Minibinder variants against a bacterial CdiA-CT RNase A domain

The site poses a mixed chemical problem: an exposed strand offers backbone hydrogen bonds and some nonpolar surface, while acidic and basic side chains lie all around it. A binder has to cover that surface while paying the cost of displacing water from polar groups. The target is the CdiA-CT RNase A domain-containing protein of Nocardiopsaceae bacterium YIM 96095, and the sequence here may be a single domain of it.

Target sequence: MGGHTLDRHVGKDVEWLRRRAERDDLPQASSFTDQRTAEIAISNSLARNQNRIDNWINDADDAGQLVISKDPAGGNVGPIVRRDGSVKDGRKVTIVLRKDPNSDTGYRVHTAYPDK

Starting minibinder, 93 residues: ENIFNINITLSEKNKLGIQKIKVTITYEVDGEERTFRDTILMYVDEDEDDEDFFETLFYAVYDELGEDDGDFLQENYDEFYNEMYEAFKRAKQ

Computed backbone of the complex, before any changes:
């Protein structure tokens, strides 16, 4: 697991997320409860979407990233703080993949976070 | 004159439920013109809500562009958000 996920989306509590959403003027900020939760949620989503990932990797078009948006996680994987101040349970995961010819799989997880 | 000149194009969904988005953003920081380009394949597992789709797209672009020009984006957030939203609406027509 690499990219922005650990820095921004793992182990952050509601106060941190609220400050980030305010600091960066984001529509929301969210975090997996911990690294283990993140790894399980991400791994399960990648497995469920392997056909889409394979087609994207082999696509002749120059699409540098694939976003798997709001994929069900099977439970609460961490909090979401919305810009309006509300807090929701993240029961879905959003994953941003980027092509990476230097990796064994041809891609890397750029970022991932709980979603509603 | 707009601070950000944004063009977004959206494909129709393919057989795997994936939609291709091309984003081009031109802006100026300290007198230097900058161009951001990205092509994104977007999959949403269920029926897409335009608002949810836009929020996902906005977050992906904002996060990526913010790696280089995050302070400029924060200073001009409302304009960036509005221009992104207007470009998205034009693309969805």
């Amino acid at each position: 697991m690499g990219g922005h996920t650990l820095d921004r989306h793992v182990g952050k509590d509601v106060e941190w997320l609220r400050r980030r959403a305010e600091r960066d003027d984001l529509p929301q900020a969210s975090s997996f409860t911990d690294q283990r939760t993140a790894e399980i949620a991400i791994s399960n989503s990648l497995a469920r979407n392997q056909n889409r990932i394979d087609n994207w990797i082999n696509d002749a078009d120059d699409a540098g990233q694939l976003v798997i948006s709001k994929d069900p996680a099977g439970g609460n994987v961490g909090p979401i703080v919305r810009r309006d101040g509300s807090v929701k349970d993240g029961r879905k995961v959003t994953i941003v993949l980027r092509k990476d010819p230097n990796s064994d799989t041809g891609y890397r997880v750029h970022t991932a976070y709980p979603d509603k | 004159e707009n601070i950000f000149n944004i063009n977004i194009t959206l494909s129709e969904k393919n057989k795997l439920g994936i939609q291709k988005i091309k984003v081009t953003i031109t802006y100026e920081v300290d007198g230097e013109e900058r161009t951001f380009r990205d092509t994104i394949l977007m999959y949403v597992d269920e029926d897409e809500d335009d608002e949810d789709f836009f929020e996902t797209l906005f977050y992906a672009v904002y996060d990526e562009l913010g790696e280089d020009d995050g302070d400029f984006l924060q200073e001009n957030y409302d304009e960036f958000y509005n221009e992104m939203y207007e470009a998205f609406k034009r693309a969805k027509q």

All structures and binding effects here are model predictions, so experiments might show something different.

In the starting design, binder strand 3 pairs with the target strand at Q65, V67 and S69. Binder helix 1 runs past target K70, P27 and Y113, and helix 2 reaches target D24 and D25. Each variant is made from the current lead, which at first is the starting design.

Variant 1. T to L at position 56, in helix 1: predicted unfavorable for binding. Binder T56 hydrogen bonds to target S69, and with leucine the binder can no longer be placed reliably on the target. The missing hydroxyl or the extra bulk could be responsible, but there are no trustworthy new contacts to inspect. The edit is dropped.

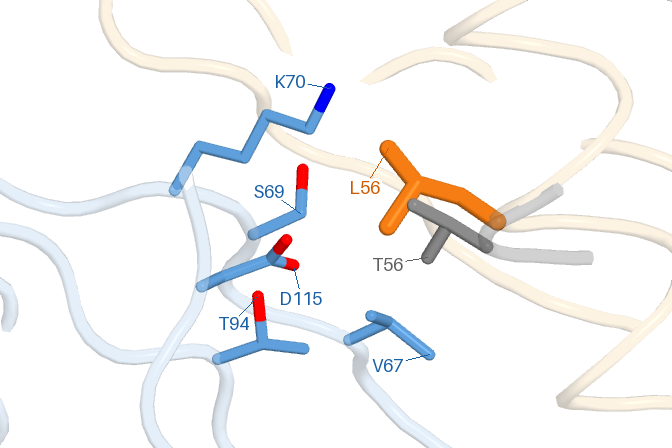
T to L at binder position 56, with the old side chain gray, the new one orange, and target residues including V67, S69 and K70 blue. Dashes in these pictures mark polar contacts in a single prediction; the text counts only contacts that most of the models share.

Variant 2. Once L to Y at position 41 is made in strand 3, the predicted interaction with the target is strengthened. Leucine packs against target W56, A63 and L66. Tyrosine keeps W56 and L66, trades A63 for D59 and Q65, and preserves the backbone pairing with Q65 and V67. The larger ring with its polar tip probably suits this partly nonpolar, partly polar patch. Among other shifts, binder N14 gains a hydrogen bond to target N55, and binder E64 loses its bond to target H110. This variant becomes the current lead.

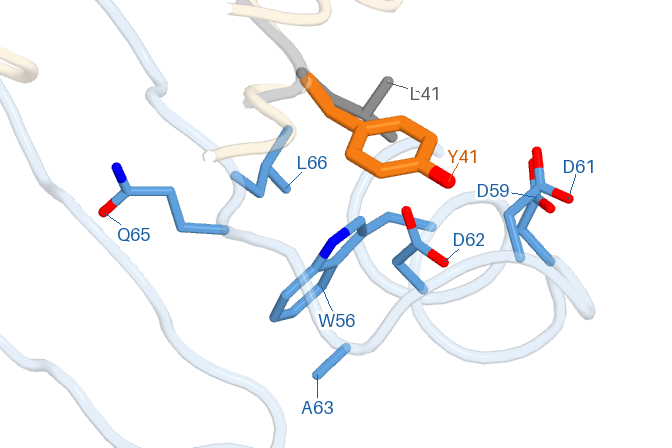
L to Y at binder position 41, with target residues including W56, D59, Q65 and L66.

Variant 3. For Y to A at position 59, in helix 1, predicted binding moves neither up nor down. In the current lead the tyrosine rests against target P27 and Q28, whereas alanine makes no lasting contact. Neighboring binder residues T56, F58 and Y62 also lose contacts, while binder D63 gains a hydrogen bond to target H110, which may compensate in part. Y59 stays.

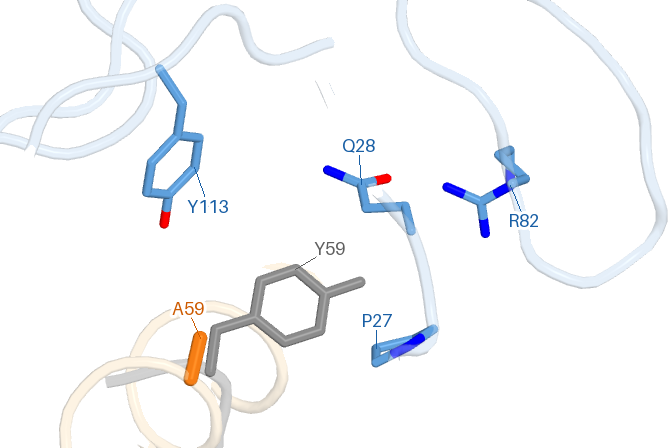
Y to A at binder position 59, with target P27, Q28, R82 and Y113.

Variant 4. The predicted binding outcome for D to F at position 38, in strand 3, is a gain over the current lead. Aspartate hydrogen bonds to target Q65, while phenylalanine has no consistent partner. Binder Y41 also loses its packing with target D59, and binder Y77 its hydrogen bond to target R83. The contacts do not explain the gain, though phenylalanine generally suits a strand better than aspartate does. F38 is carried forward.

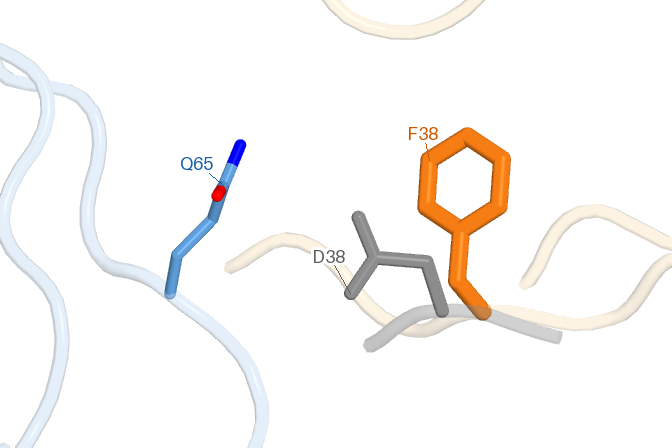
D to F at binder position 38, with target Q65.

Variant 5. E to D at position 55, in helix 1: no predicted effect on binding. Glutamate forms salt bridges with target K70, R82 and K116, close to the like charge of target D115. The shorter aspartate reaches only K70 among the basic residues and remains near D115. Binder K20 meanwhile gains a salt bridge to target D61. The full set of bridges at position 55 seems dispensable, and the current lead is unchanged.

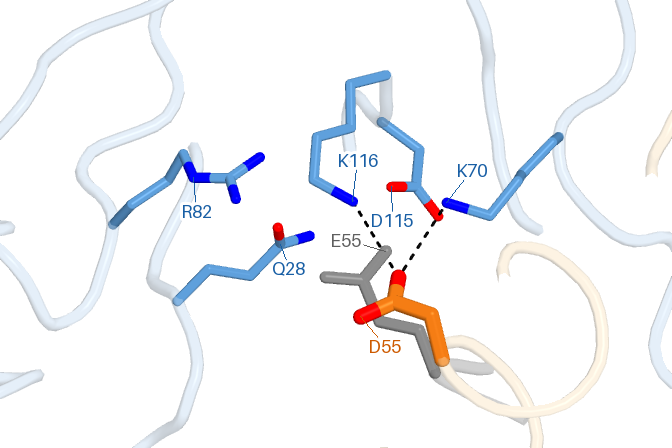
E to D at binder position 55, with target residues including K70, R82, D115 and K116.

Variant 6. Once Y to F at position 59 is made, the modelled interaction is preserved at about the level of the current lead. Both rings lie against target P27 and Y113, which suggests that the hydroxyl contributes little at this helix 1 position. The edit is not adopted.

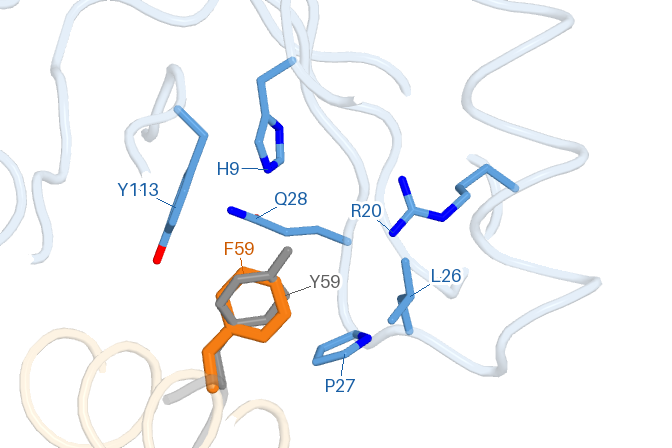
Y to F at binder position 59, with target residues including L26, P27 and Y113.

Variant 7. For A to V at position 60, in helix 1, the direction of predicted binding is upward. Alanine only grazes target Q65, whereas valine packs against target V67, on the strand that the binder pairs with. The added methyl groups plausibly fill a small nonpolar gap. Binder T39 and E64 gain contacts with target D62 and Q65, respectively, while binder V44 comes away from target S69. V60 joins the current lead.

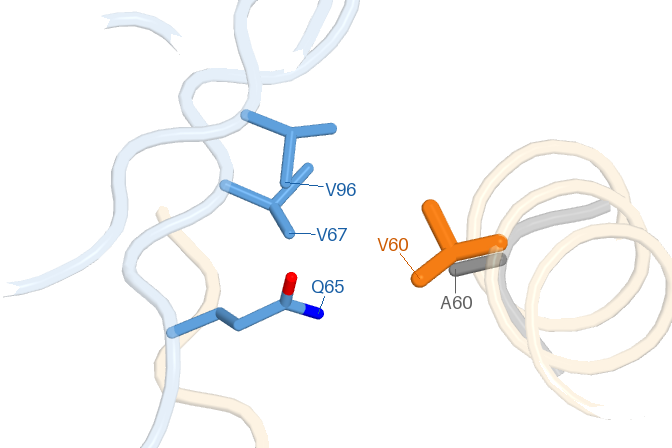
A to V at binder position 60, with target Q65, V67 and V96.

Variant 8. Compared with the current lead, the computed binding outcome for Y to F at position 43, in strand 3, is a wash. Phenylalanine gives up the hydrogen bond to target R52 but still packs against that arginine and keeps the backbone pairing with target V67 and S69. The hydroxyl appears optional. Y43 is retained.

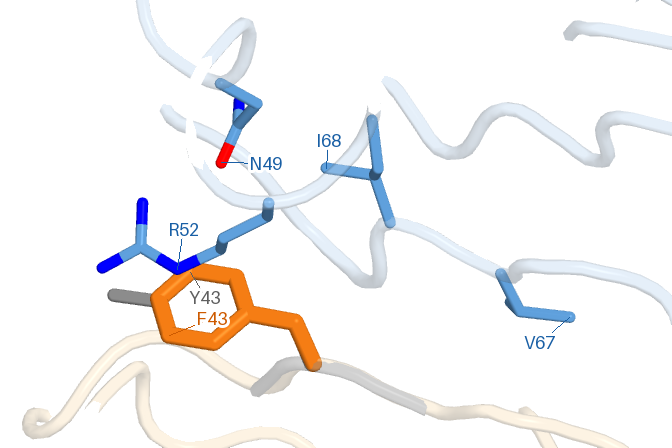
Y to F at binder position 43, with target N49, R52, V67 and I68.

Variant 9. E to P at position 55: unfavorable for predicted binding. The salt bridges to target K70, R82 and K116 disappear, and proline finds no stable contact in their place. Binder T56 also loses packing with target S69, as does binder Y59 with target P27. Proline lacks both the charge and a backbone amide hydrogen, so it may disturb helix 1 as well as remove an attraction. The edit is discarded.

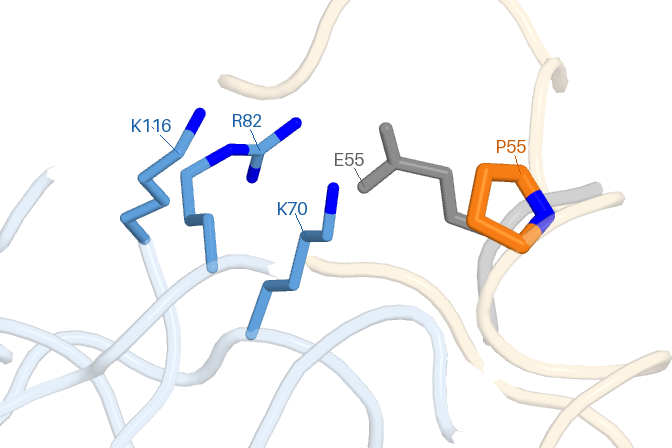
E to P at binder position 55, with target K70, R82 and K116.

Variant 10. Once Q to H at position 74 and Y to S at position 77 are made together in helix 2, the predicted interaction is strengthened. Glutamine packs against target D24 and D25 and hydrogen bonds to the D24 backbone, while histidine keeps only the D24 packing. Tyrosine lies against target D25 and R83, while serine leaves R83 and both touches and hydrogen bonds to D25. A small hydroxyl donor is a reasonable partner for this acidic stretch.

Elsewhere, binder D63 gains a salt bridge to target R20 and binder E64 regains its hydrogen bond to target H110, although binder D78 now approaches the like charge of target D25. Neither edit is tested alone, so the credit cannot be divided. Both are carried forward.

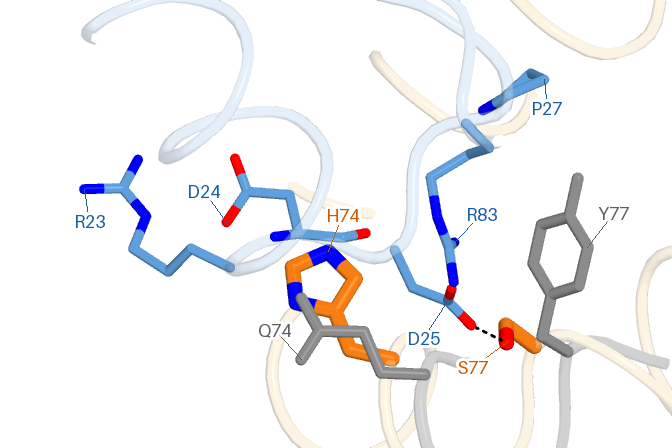
Q to H at binder position 74 and Y to S at position 77, with target residues including D24, D25 and R83.

Variant 11. For Y to F at position 43, repeated on the updated lead, predicted binding stays level. The hydrogen bond to target R52 again disappears while ring packing and strand pairing persist, in agreement with variant 8. The current lead stands.

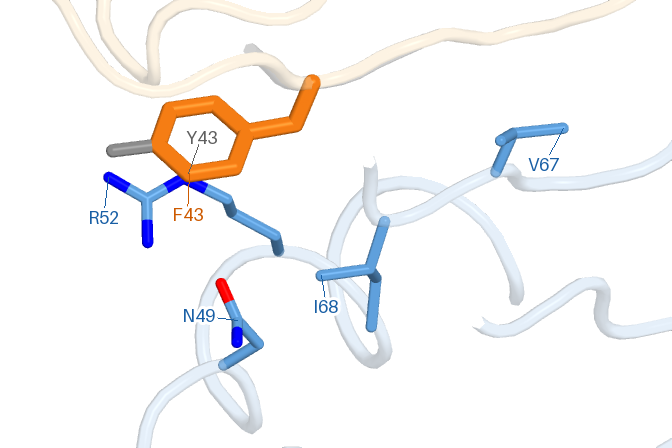
Y to F at binder position 43, alongside target N49, R52, V67 and I68.

Variant 12. The predicted binding outcome for Y to A at position 59, also repeated, is a loss against the current lead. The tyrosine now packs against target L26, P27 and Y113, and alanine merely brushes P27. The binder shifts, gaining contacts around target D62 and Q65 while its N14 and L16 loop loses contacts with target N51, R52 and N55. The same edit is neutral in variant 3, so the value of the ring seems to depend on the rest of the design. Here it may help hold the binder in place. Y59 is kept.

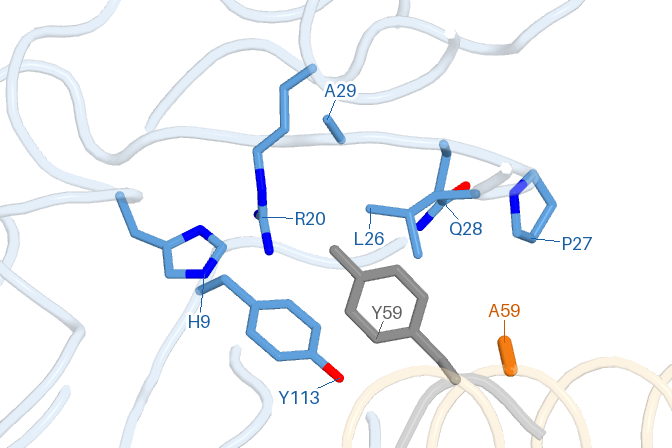
Y to A at binder position 59, with target residues including L26, P27, Q28 and Y113.

Variant 13. I to L at position 40, in strand 3: no appreciable effect on computed binding. Isoleucine packs against target V67, while leucine only skims Q65 and V67. Binder D52 loses its salt bridge to target K70, and binder E64 its hydrogen bond to target H110. The exact shape of this nonpolar side chain appears to matter little. I40 stays.

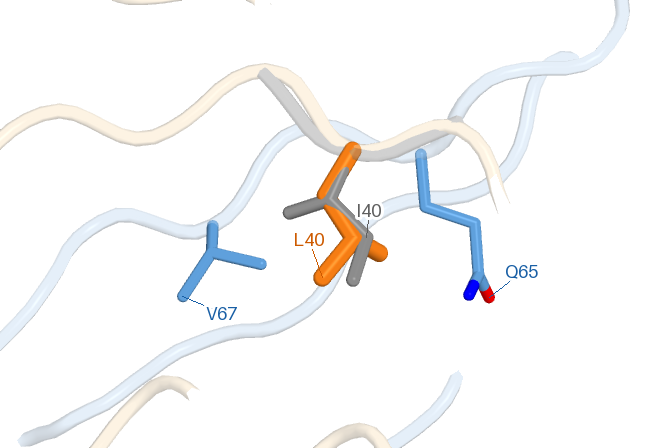
I to L at binder position 40, with target Q65 and V67.

Variant 14. Once E to D at position 55 is made on the current lead, the predicted interaction is again preserved. This time aspartate forms none of glutamate's salt bridges and only lightly contacts target K70 and K116. Binder Y59 picks up packing with target Q28 and a hydrogen bond to its backbone. Negative charge near the basic cluster may be enough without direct pairing. E55 remains.

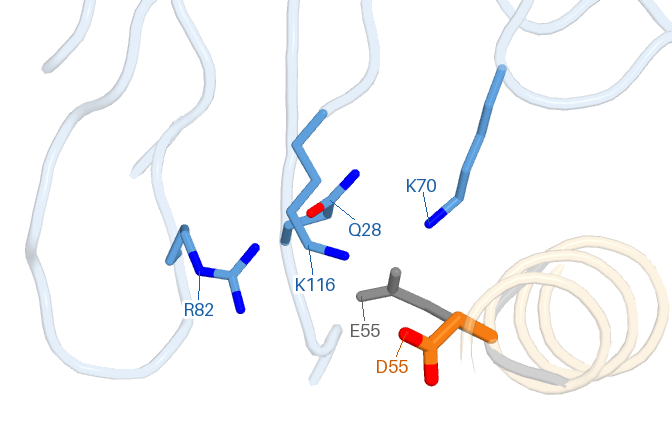
E to D at binder position 55, with target Q28, K70, R82 and K116.

Variant 15. For E to R at position 55, the direction of predicted binding is downward. Arginine loses the bridges to target K70, R82 and K116 and settles on no other partner. Binder D52 also lets go of target K70, and binder E48 switches from target K92 to K70. Because aspartate is tolerated without the bridges, repulsion from the basic cluster is a likelier cause than their loss alone. The edit is dropped.

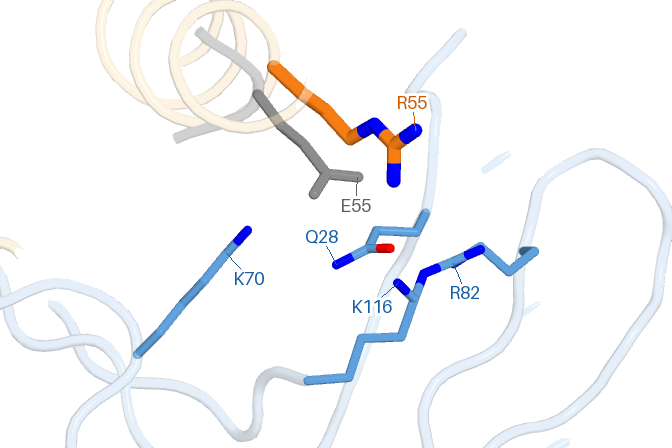
E to R at binder position 55, with target Q28, K70, R82 and K116.

Variant 16. With the current lead as the comparison, the predicted binding outcome for Y to M at position 43 is a loss. Methionine touches target N49, R52 and I68, but lacks tyrosine's hydrogen bond to R52 and keeps the backbone pairing with V67 while losing it with S69. Binder E48, D52 and E55 also lose contacts with target K92 or K70. Since phenylalanine is tolerated, the likely requirement is a flat ring against the arginine, which may steady the end of the paired strand. Y43 stays.

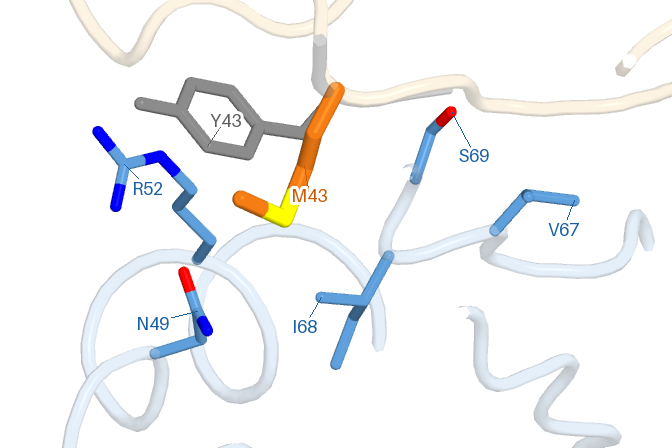
Y to M at binder position 43, with target N49, R52, V67, I68 and S69.

The best design overall is variant 10, which is predicted to bind far better than the start and has a confidently modelled interface. It carries D to F at position 38, L to Y at 41, A to V at 60, Q to H at 74 and Y to S at 77.

Final sequence: ENIFNINITLSEKNKLGIQKIKVTITYEVDGEERTFRFTIYMYVDEDEDDEDFFETLFYVVYDELGEDDGDFLHENSDEFYNEMYEAFKRAKQ

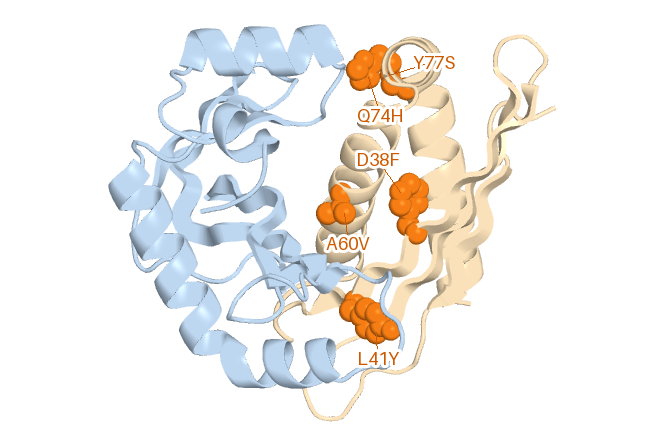
The whole final complex, with the target pale blue, the binder pale orange, and side chains that differ from the start as orange spheres.

The predictions favor a binder whose positions 39 to 43 pair with the target strand from Q65 to S69. That binder strand does best with tyrosine at 41, against target W56 and L66, and an aromatic ring at 43, against target R52. Position 40 accepts isoleucine or leucine, and position 38 prefers phenylalanine to aspartate for reasons the contacts leave open.

In binder helix 1, they favor an acid of either length at 55, facing target K70, R82 and K116, and threonine at 56, beside target S69. Position 59 is best left aromatic, over target P27 and Y113, and position 60 benefits from a valine that reaches target V67. In helix 2, H74 and S77 are favored as a pair beside target D24 and D25. The choices to avoid for predicted binding are leucine at 56, proline or arginine at 55, methionine at 43 and, in the final design, alanine at 59.